The target is a FimD/PapC C-terminal domain-containing protein from Pseudomonas.

Target sequence: MVKAGFSARKVQRLVITARNSDGEPLPFGAQVSDATGKPLGIVGQAGQFMLGTTHNIQILHVRWGEKPAEQCQLHLDADSQPEEQGYQIRESACL

Starting antibody Fv, with heavy chain (HC) and light chain (LC) each numbered sequentially: VH: EVQLEQSGAELMKPGASVKISCKATGYTSTYNPMEWIKQRPGHSLEWIGEIYPSSGATYYNEKVKGKVTFTADASSNTAYMQLSSLTSEDSAVYYCARNQNGLAYWGQGTTLTVSS VL: DIELTQSPATLSVTPGDSVSLSCRASQSVDVSLHWYQQKSHESPRLLIKYVKYSASGIPSRFSGSGSGTDFTLSINSVETEDFGVYFCQQRVKRPRTFGGGTKLDIK

Co-folded model of the target and the binder:
């Protein structure tokens, strides 16, 4: 018998444009990780990065320096708009 | 800064239809939804639903099924809410609001009075 | 639908008092819980997002805490401009329901 549970979780592909509290794009090269510190990606041009997730909500840590002002958190609610070209596209403020 | 300007107050008769507009100015992303909220006198805020201007996708509170229709014109940054078959239960202030890590931007409200 | 229950319904205080407003969800909303203030004849304004993060321009005397199903908005040293109605909202699921509100009145 199968000893482990199984479930099929749809991976949601997101393209996120991240901005600071002043509305400016986050710095190119900022590192994106999950709450445990696992690397998930790098912020590209215009504050944009991509990720896949199976969670309805996820907190991401974004870091581009050692100072508290060079870090922030993104909150992702997976129930945003329907996919376009296989991706959910959203803009989010990094807190 | 984002500002949401709603159309003016409406005085309507039962059975009529009305269309309320909400125009966004300033920077705003069409990938974030415009949401609509109802507030009757003496009642809490009631989420009516939302529209994503980029895709045209809409989501409605089941309680307003058949009552409300959302549309949007992305080129003019304007969202619309139409209410049909008006009754006195529809008398309320209606707000549009924009989600950006919560409802950070609110219109000034549109008062709808349905008088028999 | 996720029901949010706010208590108390009305809270009468003197300026300078510190208060706590409760919001309880009928099921877990994780950290997707936001607080709004509505003063008389005004639109609501966002106070606290994702349980604990202040919205732009919100005084530091406002703070939030909680997770899952139990949440608190705290106001340290209430000022006269703070009187009004406070609403919580969950955004984990559609419909994005609000609580019934807590009215903060002058004693």
């Amino acid at each position: 018998m199968v000893k482990a549970g199984f479930s099929a979780r749809k991976v949601q592909r997101l393209v996120i444009t991240a901005r600071n509290s002043d509305g400016e794009p986050l710095p190119f090269g900022a590192q994106v990780s999950d709450a445990t510190g696992k690397p998930l990606g790098i912020v590209g041009q215009a504050g944009q990065f991509m990720l896949g997730t199976t969670h309805n909500i996820q907190i991401l840590h974004v870091r581009w320096g050692e100072k508290p002002a060079e870090q922030c958190q993104l909150h992702l609610d997976a129930d945003s708009q329907p996919e376009e070209q296989g991706y959910q596209i959203r803009e989010s403020a990094c807190l | 800064e984002v500002q949401l300007e709603q159309s003016g107050a409406e005085l309507m008769k039962p059975g009529a239809s009305v269309k309320i507009s909400c125009k966004a100015t300033g920077y705003t992303s069409t990938y974030n939804p415009m949401e609509w909220i109802k507030q009757r006198p003496g009642h809490s805020l009631e989420w009516i639903g939302e529209i994503y201007p980029s895709s045209g996708a809409t989501y409605y509170n089941e309680k307003v099924k058949g009552k409300v229709t959302f549309t949007a014109d992305a080129s003019s940054n304007t969202a619309y809410m139409q209410l049909s078959s008006l009754t006195s239960e529809d008398s309320a202030v209606y707000y549009c609001a924009r989600n950006q890590n919560g409802l950070a931007y609110w219109g000034q409200g549109t008062t709808l009075t349905v008088s028999s | 639908d996720i029901e949010l229950t706010q208590s108390p319904a009305t809270l009468s205080v003197t300026p300078g008092d510190s208060v706590s407003l409760s919001c309880r969800a009928s099921q877990s909303v994780d950290v997707s819980l936001h607080w709004y203030q509505q003063k008389s004849h005004e639109s609501p304004r966002l106070l606290i997002k994702y349980v604990k993060y202040s919205a732009s321009g919100i005084p530091s005397r406002f703070s939030g805490s909680g997770s899952g199903t139990d949440f608190t908005l705290s106001i340290n040293s209430v000022e006269t401009e703070d009187f009004g109605v406070y609403f919580c909202q969950q955004r984990v699921k559609r419909p994005r329901t609000f609580g019934g509100g807590t009215k903060l009145d002058i004693k």

All structures and outcomes here are computed predictions, not measurements, and real binding may differ.

## Trial 1

The substitutions are HC asparagine 32 to serine and HC tyrosine 52 to arginine. Asn32 grazes target Glu91, while Tyr52 packs against target Gln81. The pair is predicted to impair binding, so the starting design remains the running best. The variant has no reliable pose, leaving the cause open.

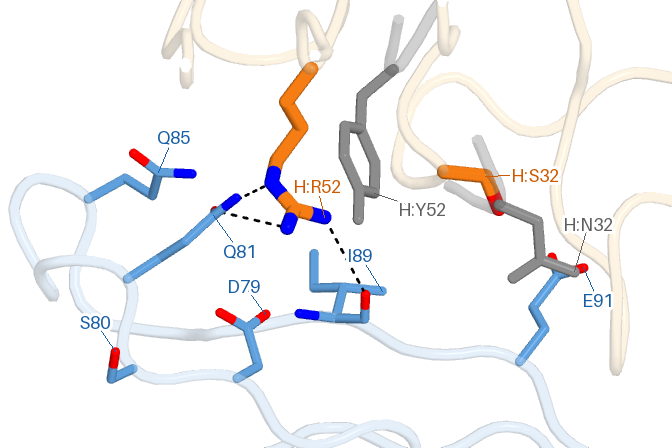
HC tyrosine 52 to arginine and asparagine 32 to serine, with old side chains gray, new ones orange, and target residues, including Gln81 and Glu91, blue. Only one of the repeated predictions is pictured each time, with dashes for its possible hydrogen bonds; the discussion ignores those that don't recur across predictions.

## Trial 2

This trial changes HC asparagine 32 to isoleucine in CDR-H1 and LC valine 92 to asparagine in CDR-L3. The old residues only brush target Glu91 and Asp79, respectively. Binding is predicted to improve, and both substitutions enter the running best.

HC Ile32 now packs against target Glu91, while LC Asn92 lightly contacts target Gln58, Ala78 and Asp79. Isoleucine may cover the nonpolar stem of the glutamate, and asparagine may suit its polar surroundings, but their contributions cannot be separated.

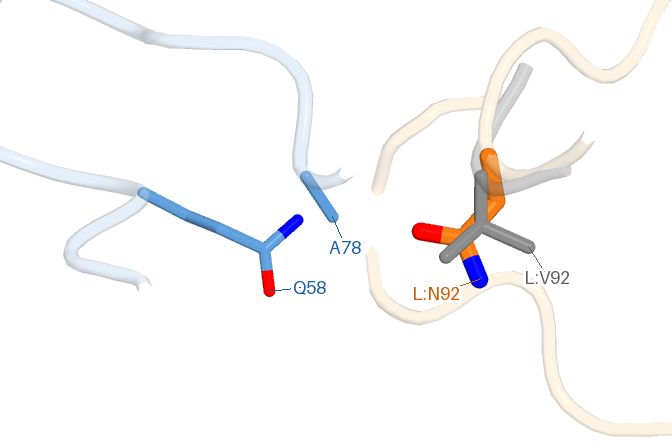
LC valine 92 to asparagine, with target Gln58 and Ala78.

## Trial 3

HC glutamine 100 to phenylalanine accompanies LC tyrosine 50 to arginine. Gln100, in CDR-H3, has no consistent target partner. Tyr50, in CDR-L2, rests on target His75 and Leu95 and hydrogen-bonds to Asp77. The combination is predicted to impair binding severely, and no dependable pose emerges. Arginine might pair with aspartate, but it may be a poor replacement for a ring that both packs and hydrogen-bonds.

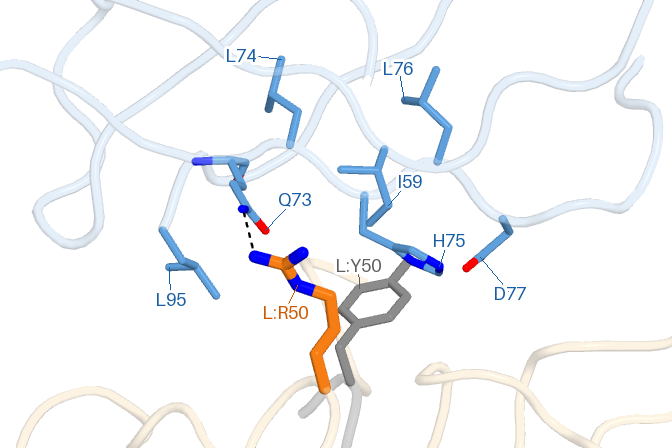
LC tyrosine 50 to arginine, with target His75, Asp77 and Leu95.

## Trial 4

A reversion, HC isoleucine 32 to asparagine, comes with LC arginine 91 to tyrosine in CDR-L3. Ile32 lies against target Glu91, and Arg91 just reaches target Asp77. Together they are predicted to impair binding.

LC Tyr91 packs against target Asp77 and LC Asp30 gains contact with target Gln58, but HC Asn32 hardly meets Glu91. The gains may not repay the lost isoleucine packing or the lost positive charge near an acidic loop.

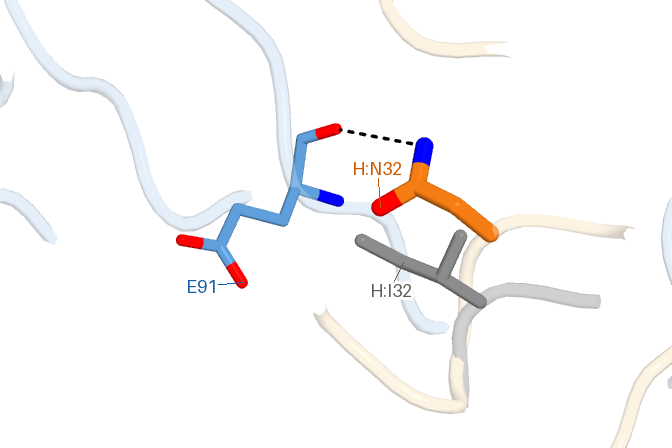
HC isoleucine 32 to asparagine, with target Glu91.

## Trial 5

Here the substitutions are LC tyrosine 53 to histidine in CDR-L2 and LC arginine 96 to tyrosine in CDR-L3. Tyr53 leans on target Leu95, and Arg96 forms a salt bridge with target Asp79. Predicted binding is essentially unchanged, and neither is kept.

His53 preserves the packing, and Tyr96 hydrogen-bonds to Asp79. Each replacement keeps its predecessor's partner, which probably explains the tolerance.

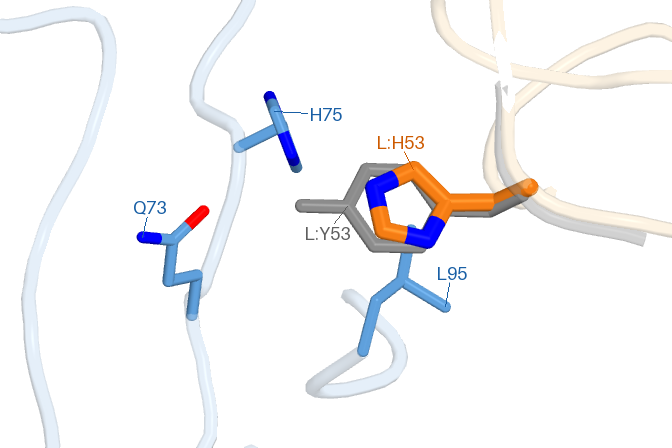
LC tyrosine 53 to histidine, with target Gln73, His75 and Leu95.

## Trial 6

HC isoleucine 32 to tyrosine is paired with LC arginine 96 to asparagine. Ile32 packs against target Glu91, and Arg96 makes the salt bridge to target Asp79. These changes are predicted to impair binding greatly, and the variant cannot be placed with confidence. Tyrosine may be too bulky here, or asparagine too short to reach the aspartate.

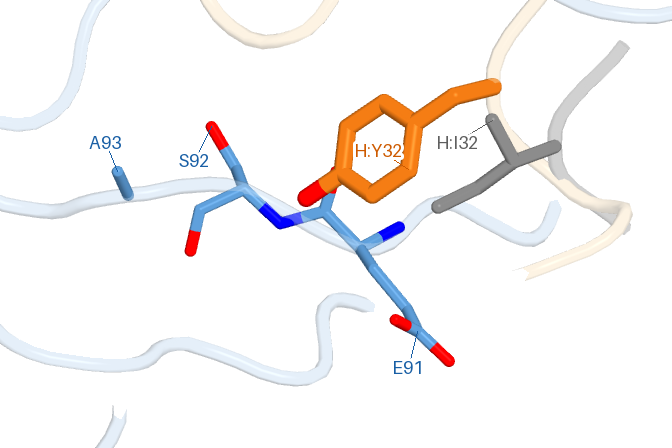
HC isoleucine 32 to tyrosine, with target Glu91, Ser92 and Ala93.

## Trial 7

This trial combines HC tyrosine 27 to phenylalanine, HC asparagine 101 to arginine and LC serine 32 to glutamate. Tyr27, in CDR-H1, hydrogen-bonds to target Glu91. Asn101, in CDR-H3, hydrogen-bonds to target Ser92 and the Ala93 backbone, and also packs against Ala93. Ser32, in CDR-L1, skims target Asp77.

The set is predicted to impair binding sharply. Without a trustworthy pose, all are suspects: phenylalanine lacks the bonding hydroxyl, arginine needs more room, and glutamate brings negative charge toward an aspartate.

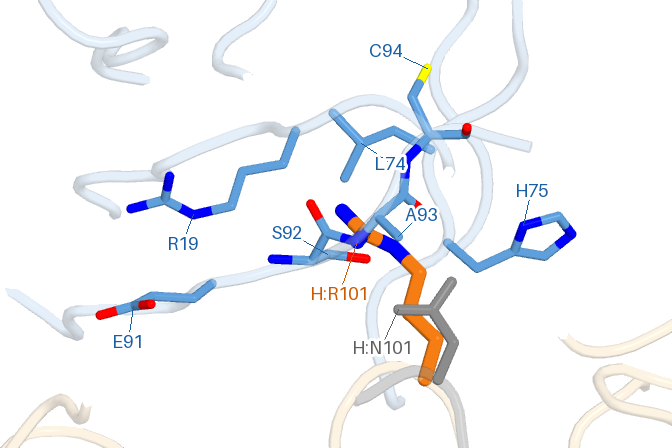
HC asparagine 101 to arginine, overlaid on the earlier pose, with target Ser92 and Ala93.

## Trial 8

The substitutions are HC tyrosine 27 to proline, LC serine 32 to threonine and LC tyrosine 50 to asparagine. Tyr27 hydrogen-bonds to target Glu91 and Ser32 brushes target Asp77. Tyr50 hydrogen-bonds to that aspartate while covering target His75 and Leu95. A large impairment of binding is predicted, with no clear pose. Losing both tyrosines is a plausible cause, and proline may also distort CDR-H1.

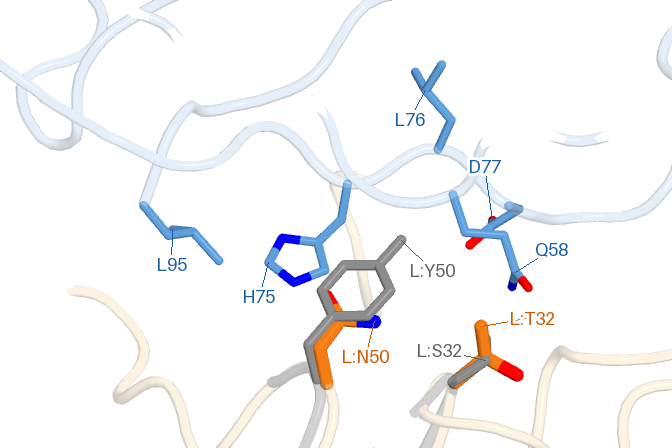
LC tyrosine 50 to asparagine and serine 32 to threonine, overlaid on the earlier pose, with target His75, Asp77 and Leu95.

## Trial 9

HC tyrosine 31 to isoleucine, in CDR-H1, joins LC tyrosine 53 to arginine. Tyr31 sits against target Glu84 and Ile89, and Tyr53 against target Leu95. This pairing is predicted to impair binding markedly. The new contacts are uncertain, but neither replacement offers an aromatic ring, a feature that the tolerated histidine at LC 53 retains.

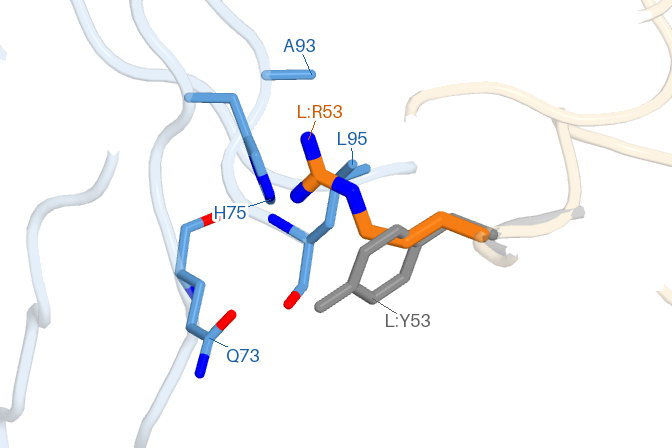
LC tyrosine 53 to arginine, overlaid on the earlier pose, with target Gln73, His75 and Leu95.

## Trial 10

Next come HC tyrosine 52 to glutamine and LC asparagine 92 to tyrosine. Tyr52, in CDR-H2, packs against target Gln81 and Pro82, while Asn92 grazes target Gln58, Ala78 and Asp79. The changes are predicted to impair binding severely, and the complex is poorly defined. Aromatic rings stack well on proline, so glutamine may forfeit useful packing. The new tyrosine could also crowd CDR-L3.

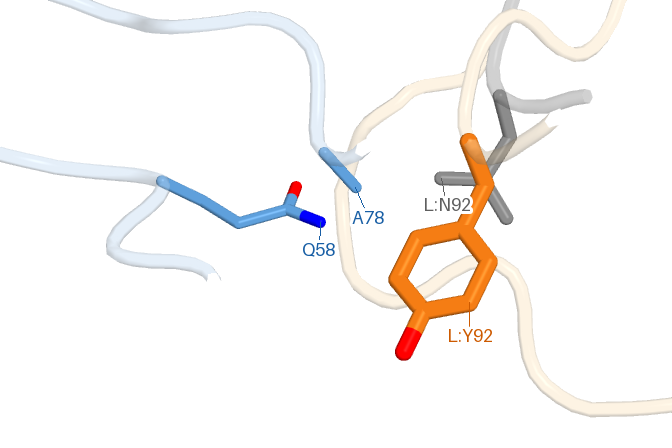
LC asparagine 92 to tyrosine, with target Gln58 and Ala78.

## Trial 11

HC asparagine 101 to valine is made alongside LC tyrosine 53 to leucine. Asn101 hydrogen-bonds to target Ser92 and the Ala93 backbone, and Tyr53 contacts target Leu95. Predicted binding is greatly impaired. No reliable pose shows why, although valine's side chain cannot hydrogen-bond and leucine lacks a flat ring.

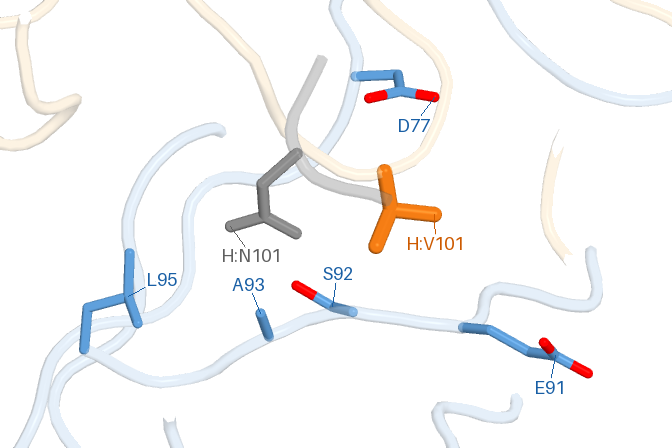
HC asparagine 101 to valine, with target Ser92, Ala93 and Leu95.

## Trial 12

HC tyrosine 27 to asparagine and HC asparagine 101 to serine alter residues that hydrogen-bond to one target strand, the first at Glu91 and the second at Ser92 and Ala93. They are predicted to impair binding.

Asn27 finds no lasting partner, and Ser101 only brushes target Ser92 and Ala93. Both remain polar but are shorter, which suggests that reach matters as well as chemistry.

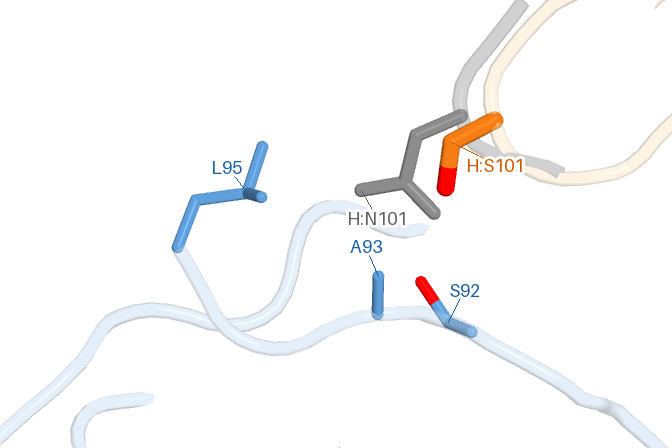
HC asparagine 101 to serine, with target Ser92, Ala93 and Leu95.

## Trial 13

The running best, still that of trial 2, receives HC glutamine 100 to aspartate and LC aspartate 30 to asparagine. Gln100 has no stable contact, and Asp30, in CDR-L1, just reaches target Gln58. The pair is predicted to improve binding greatly and is carried forward.

HC Asp100 forms a salt bridge with target Arg19, and LC Asn30 hydrogen-bonds to target Gln58. Elsewhere, LC Ser32 gains a hydrogen bond to target Asp77, and HC Asn101 shifts its packing from target Ala93 to Leu95. The new charge pair is an attractive explanation, though either substitution could contribute.

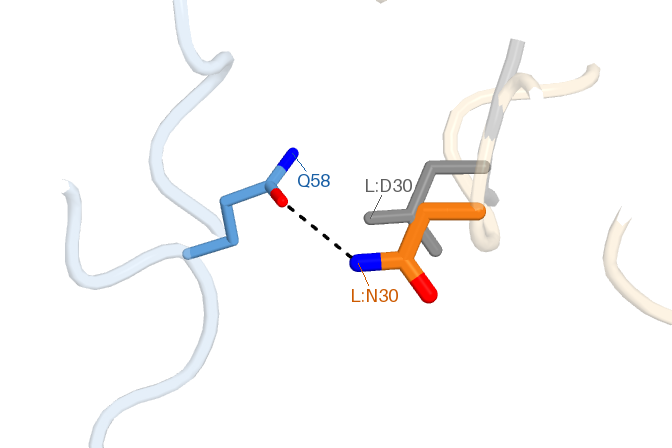
LC aspartate 30 to asparagine, with target Gln58.

## Trial 14

All substitutions fall in the LC: asparagine 30 to glutamate, lysine 93 to arginine and arginine 96 to serine. Asn30 hydrogen-bonds to target Gln58, Lys93 skims target Asp79, and Arg96 forms a salt bridge with that aspartate. Binding is predicted to improve, and this variant becomes the running best.

LC Arg93 packs against target Ala78 and Asp79 and takes over the salt bridge. LC Arg94 loses its own bridge to Asp79, Ser96 has no steady partner, and Glu30 only grazes Gln58. Meanwhile, LC Asn92 gains hydrogen bonds to the target Ala78 backbone, and LC Tyr50 adds packing against target Asp77. A closer fit of CDR-L3 may outweigh the losses.

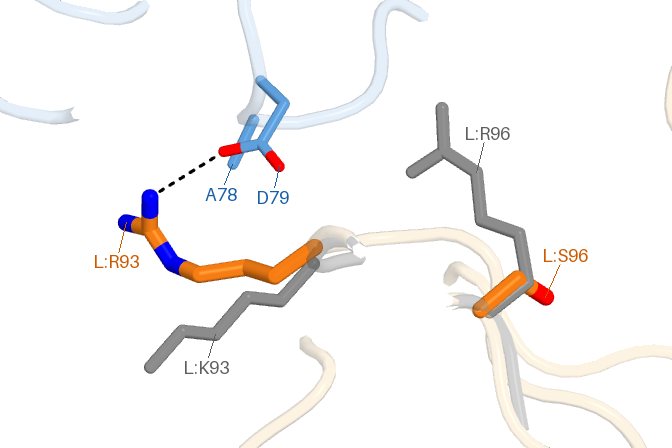
LC lysine 93 to arginine and arginine 96 to serine, with target Ala78 and Asp79.

## Trial 15

This trial makes HC tyrosine 31 to isoleucine, LC tyrosine 50 to glutamate and LC arginine 91 to isoleucine. Tyr31 rests on target Ile89. Tyr50 packs against target His75 and Asp77 and hydrogen-bonds to the latter, which Arg91 lightly touches. The trio is predicted to impair binding heavily, leaving no credible pose. Lost aromatic packing and a more negative surface facing Asp77 are both possible causes.

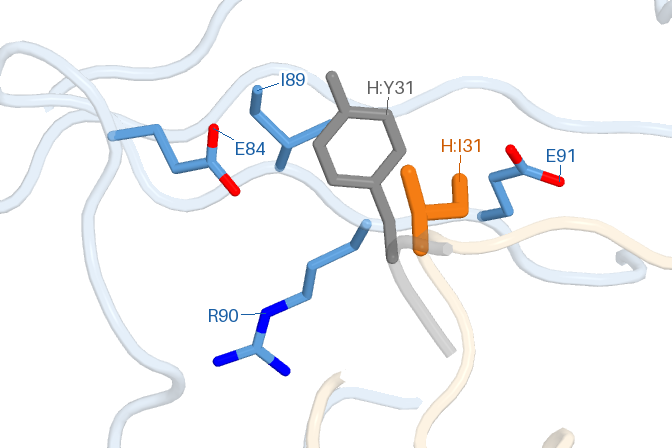
HC tyrosine 31 to isoleucine, overlaid on the earlier pose, with target Glu84 and Ile89.

## Trial 16

HC serine 55 to lysine, in CDR-H2, accompanies LC arginine 94 to histidine, in CDR-L3. Ser55 brushes target Pro82 and Glu84. Arg94 hydrogen-bonds through its backbone to target Asp79 and also bonds to the target Ser80 backbone. The result is a large predicted impairment of binding.

Lys55 forms a salt bridge with target Glu84, and His94 packs against target Ala78 and Asp79. LC Tyr50 and Arg91 also gain contacts. However, HC Ser54 loses its hydrogen bond to Glu84, and HC Tyr52 and Tyr59 come away from target Pro82. The new interactions seem not to compensate for a less well seated CDR-H2.

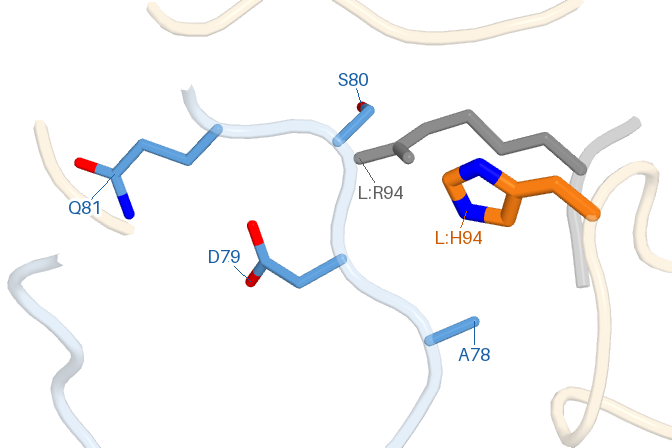
LC arginine 94 to histidine, with target Ala78, Asp79 and Ser80.

## Trial 17

The substitutions are HC tyrosine 52 to phenylalanine, HC alanine 57 to valine and LC arginine 91 to glutamine. Tyr52 lies against target Gln81 and Pro82, Ala57 meets the same proline, and Arg91 grazes target Asp77. Together they are predicted to impair binding severely. The pose is unresolved, so crowding by valine, the missing hydroxyl and the lost charge remain conjectures.

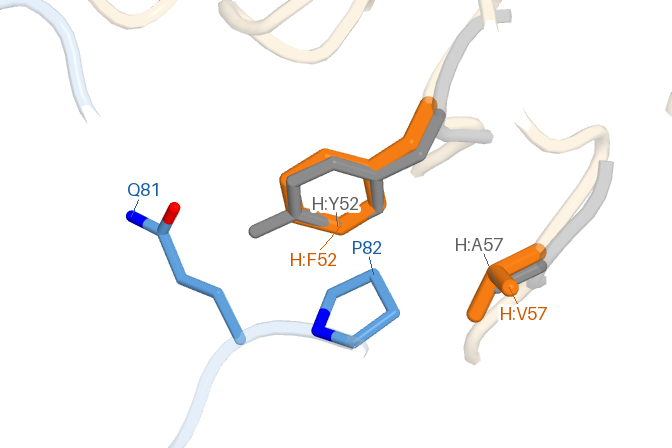
HC tyrosine 52 to phenylalanine and alanine 57 to valine, overlaid on the earlier pose, with target Gln81 and Pro82.

## Trial 18

HC tyrosine 52 to phenylalanine now comes with HC asparagine 101 to tryptophan and LC tyrosine 50 to isoleucine. Tyr52 covers target Gln81 and Pro82. Asn101 bonds to the target Ala93 backbone and touches Leu95, while Tyr50 engages target His75 and Asp77. This set is predicted to impair binding greatly and is not kept. No convincing pose results, but tryptophan may be too large, and both tyrosine hydroxyls are gone.

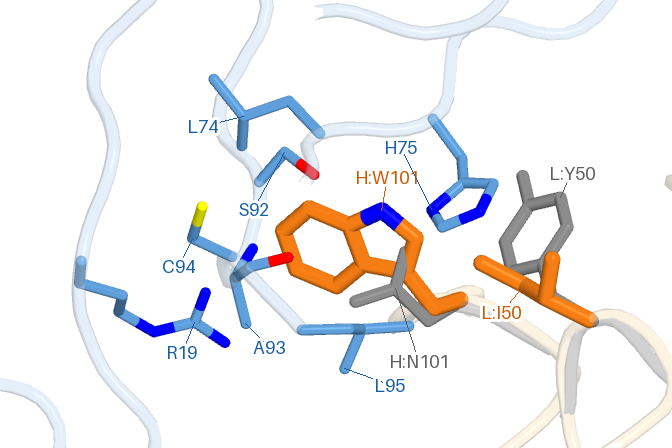
HC asparagine 101 to tryptophan and LC tyrosine 50 to isoleucine, overlaid on the earlier pose, with target His75, Ala93 and Leu95.

## The overall best and its lessons

The design from trial 14 is best overall, with predicted binding greatly improved over the start. It carries HC Ile32 and Asp100, and LC Glu30, Asn92, Arg93 and Ser96.

Final sequences: VH: EVQLEQSGAELMKPGASVKISCKATGYTSTYIPMEWIKQRPGHSLEWIGEIYPSSGATYYNEKVKGKVTFTADASSNTAYMQLSSLTSEDSAVYYCARNDNGLAYWGQGTTLTVSS VL: DIELTQSPATLSVTPGDSVSLSCRASQSVEVSLHWYQQKSHESPRLLIKYVKYSASGIPSRFSGSGSGTDFTLSINSVETEDFGVYFCQQRNRRPSTFGGGTKLDIK

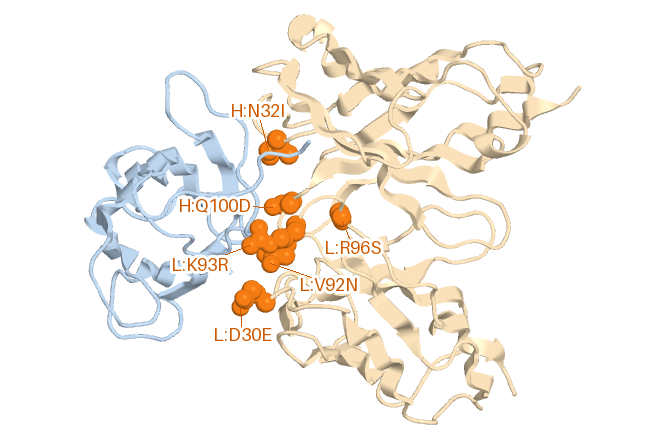
The whole final complex, with the target pale blue, the binder pale orange, and side chains that differ from the start as orange spheres.

Because every trial changes several residues, preferences at single positions are inferences. The predictions favor complementary charges: aspartate at HC 100 for target Arg19, and arginine at LC 93 for target Asp79. With the latter present, arginine at LC 96 appears dispensable. They also favor asparagine at HC 101 and LC 92 for hydrogen bonds to the target backbone, and isoleucine at HC 32.

Tyrosines carry much of the modelled interface. LC Tyr50 and Tyr53 cover the target surface around His75, Asp77 and Leu95. HC Tyr27 bonds to target Glu91, HC Tyr31 rests on target Ile89, and HC Tyr52 and Tyr59 join the small Ala57 around target Pro82.

The predictions argue against replacing the tested tyrosines with nonaromatic residues, resizing HC 101 or making it nonpolar, placing acidic side chains near target Asp77, and gaining a salt bridge at the expense of established packing.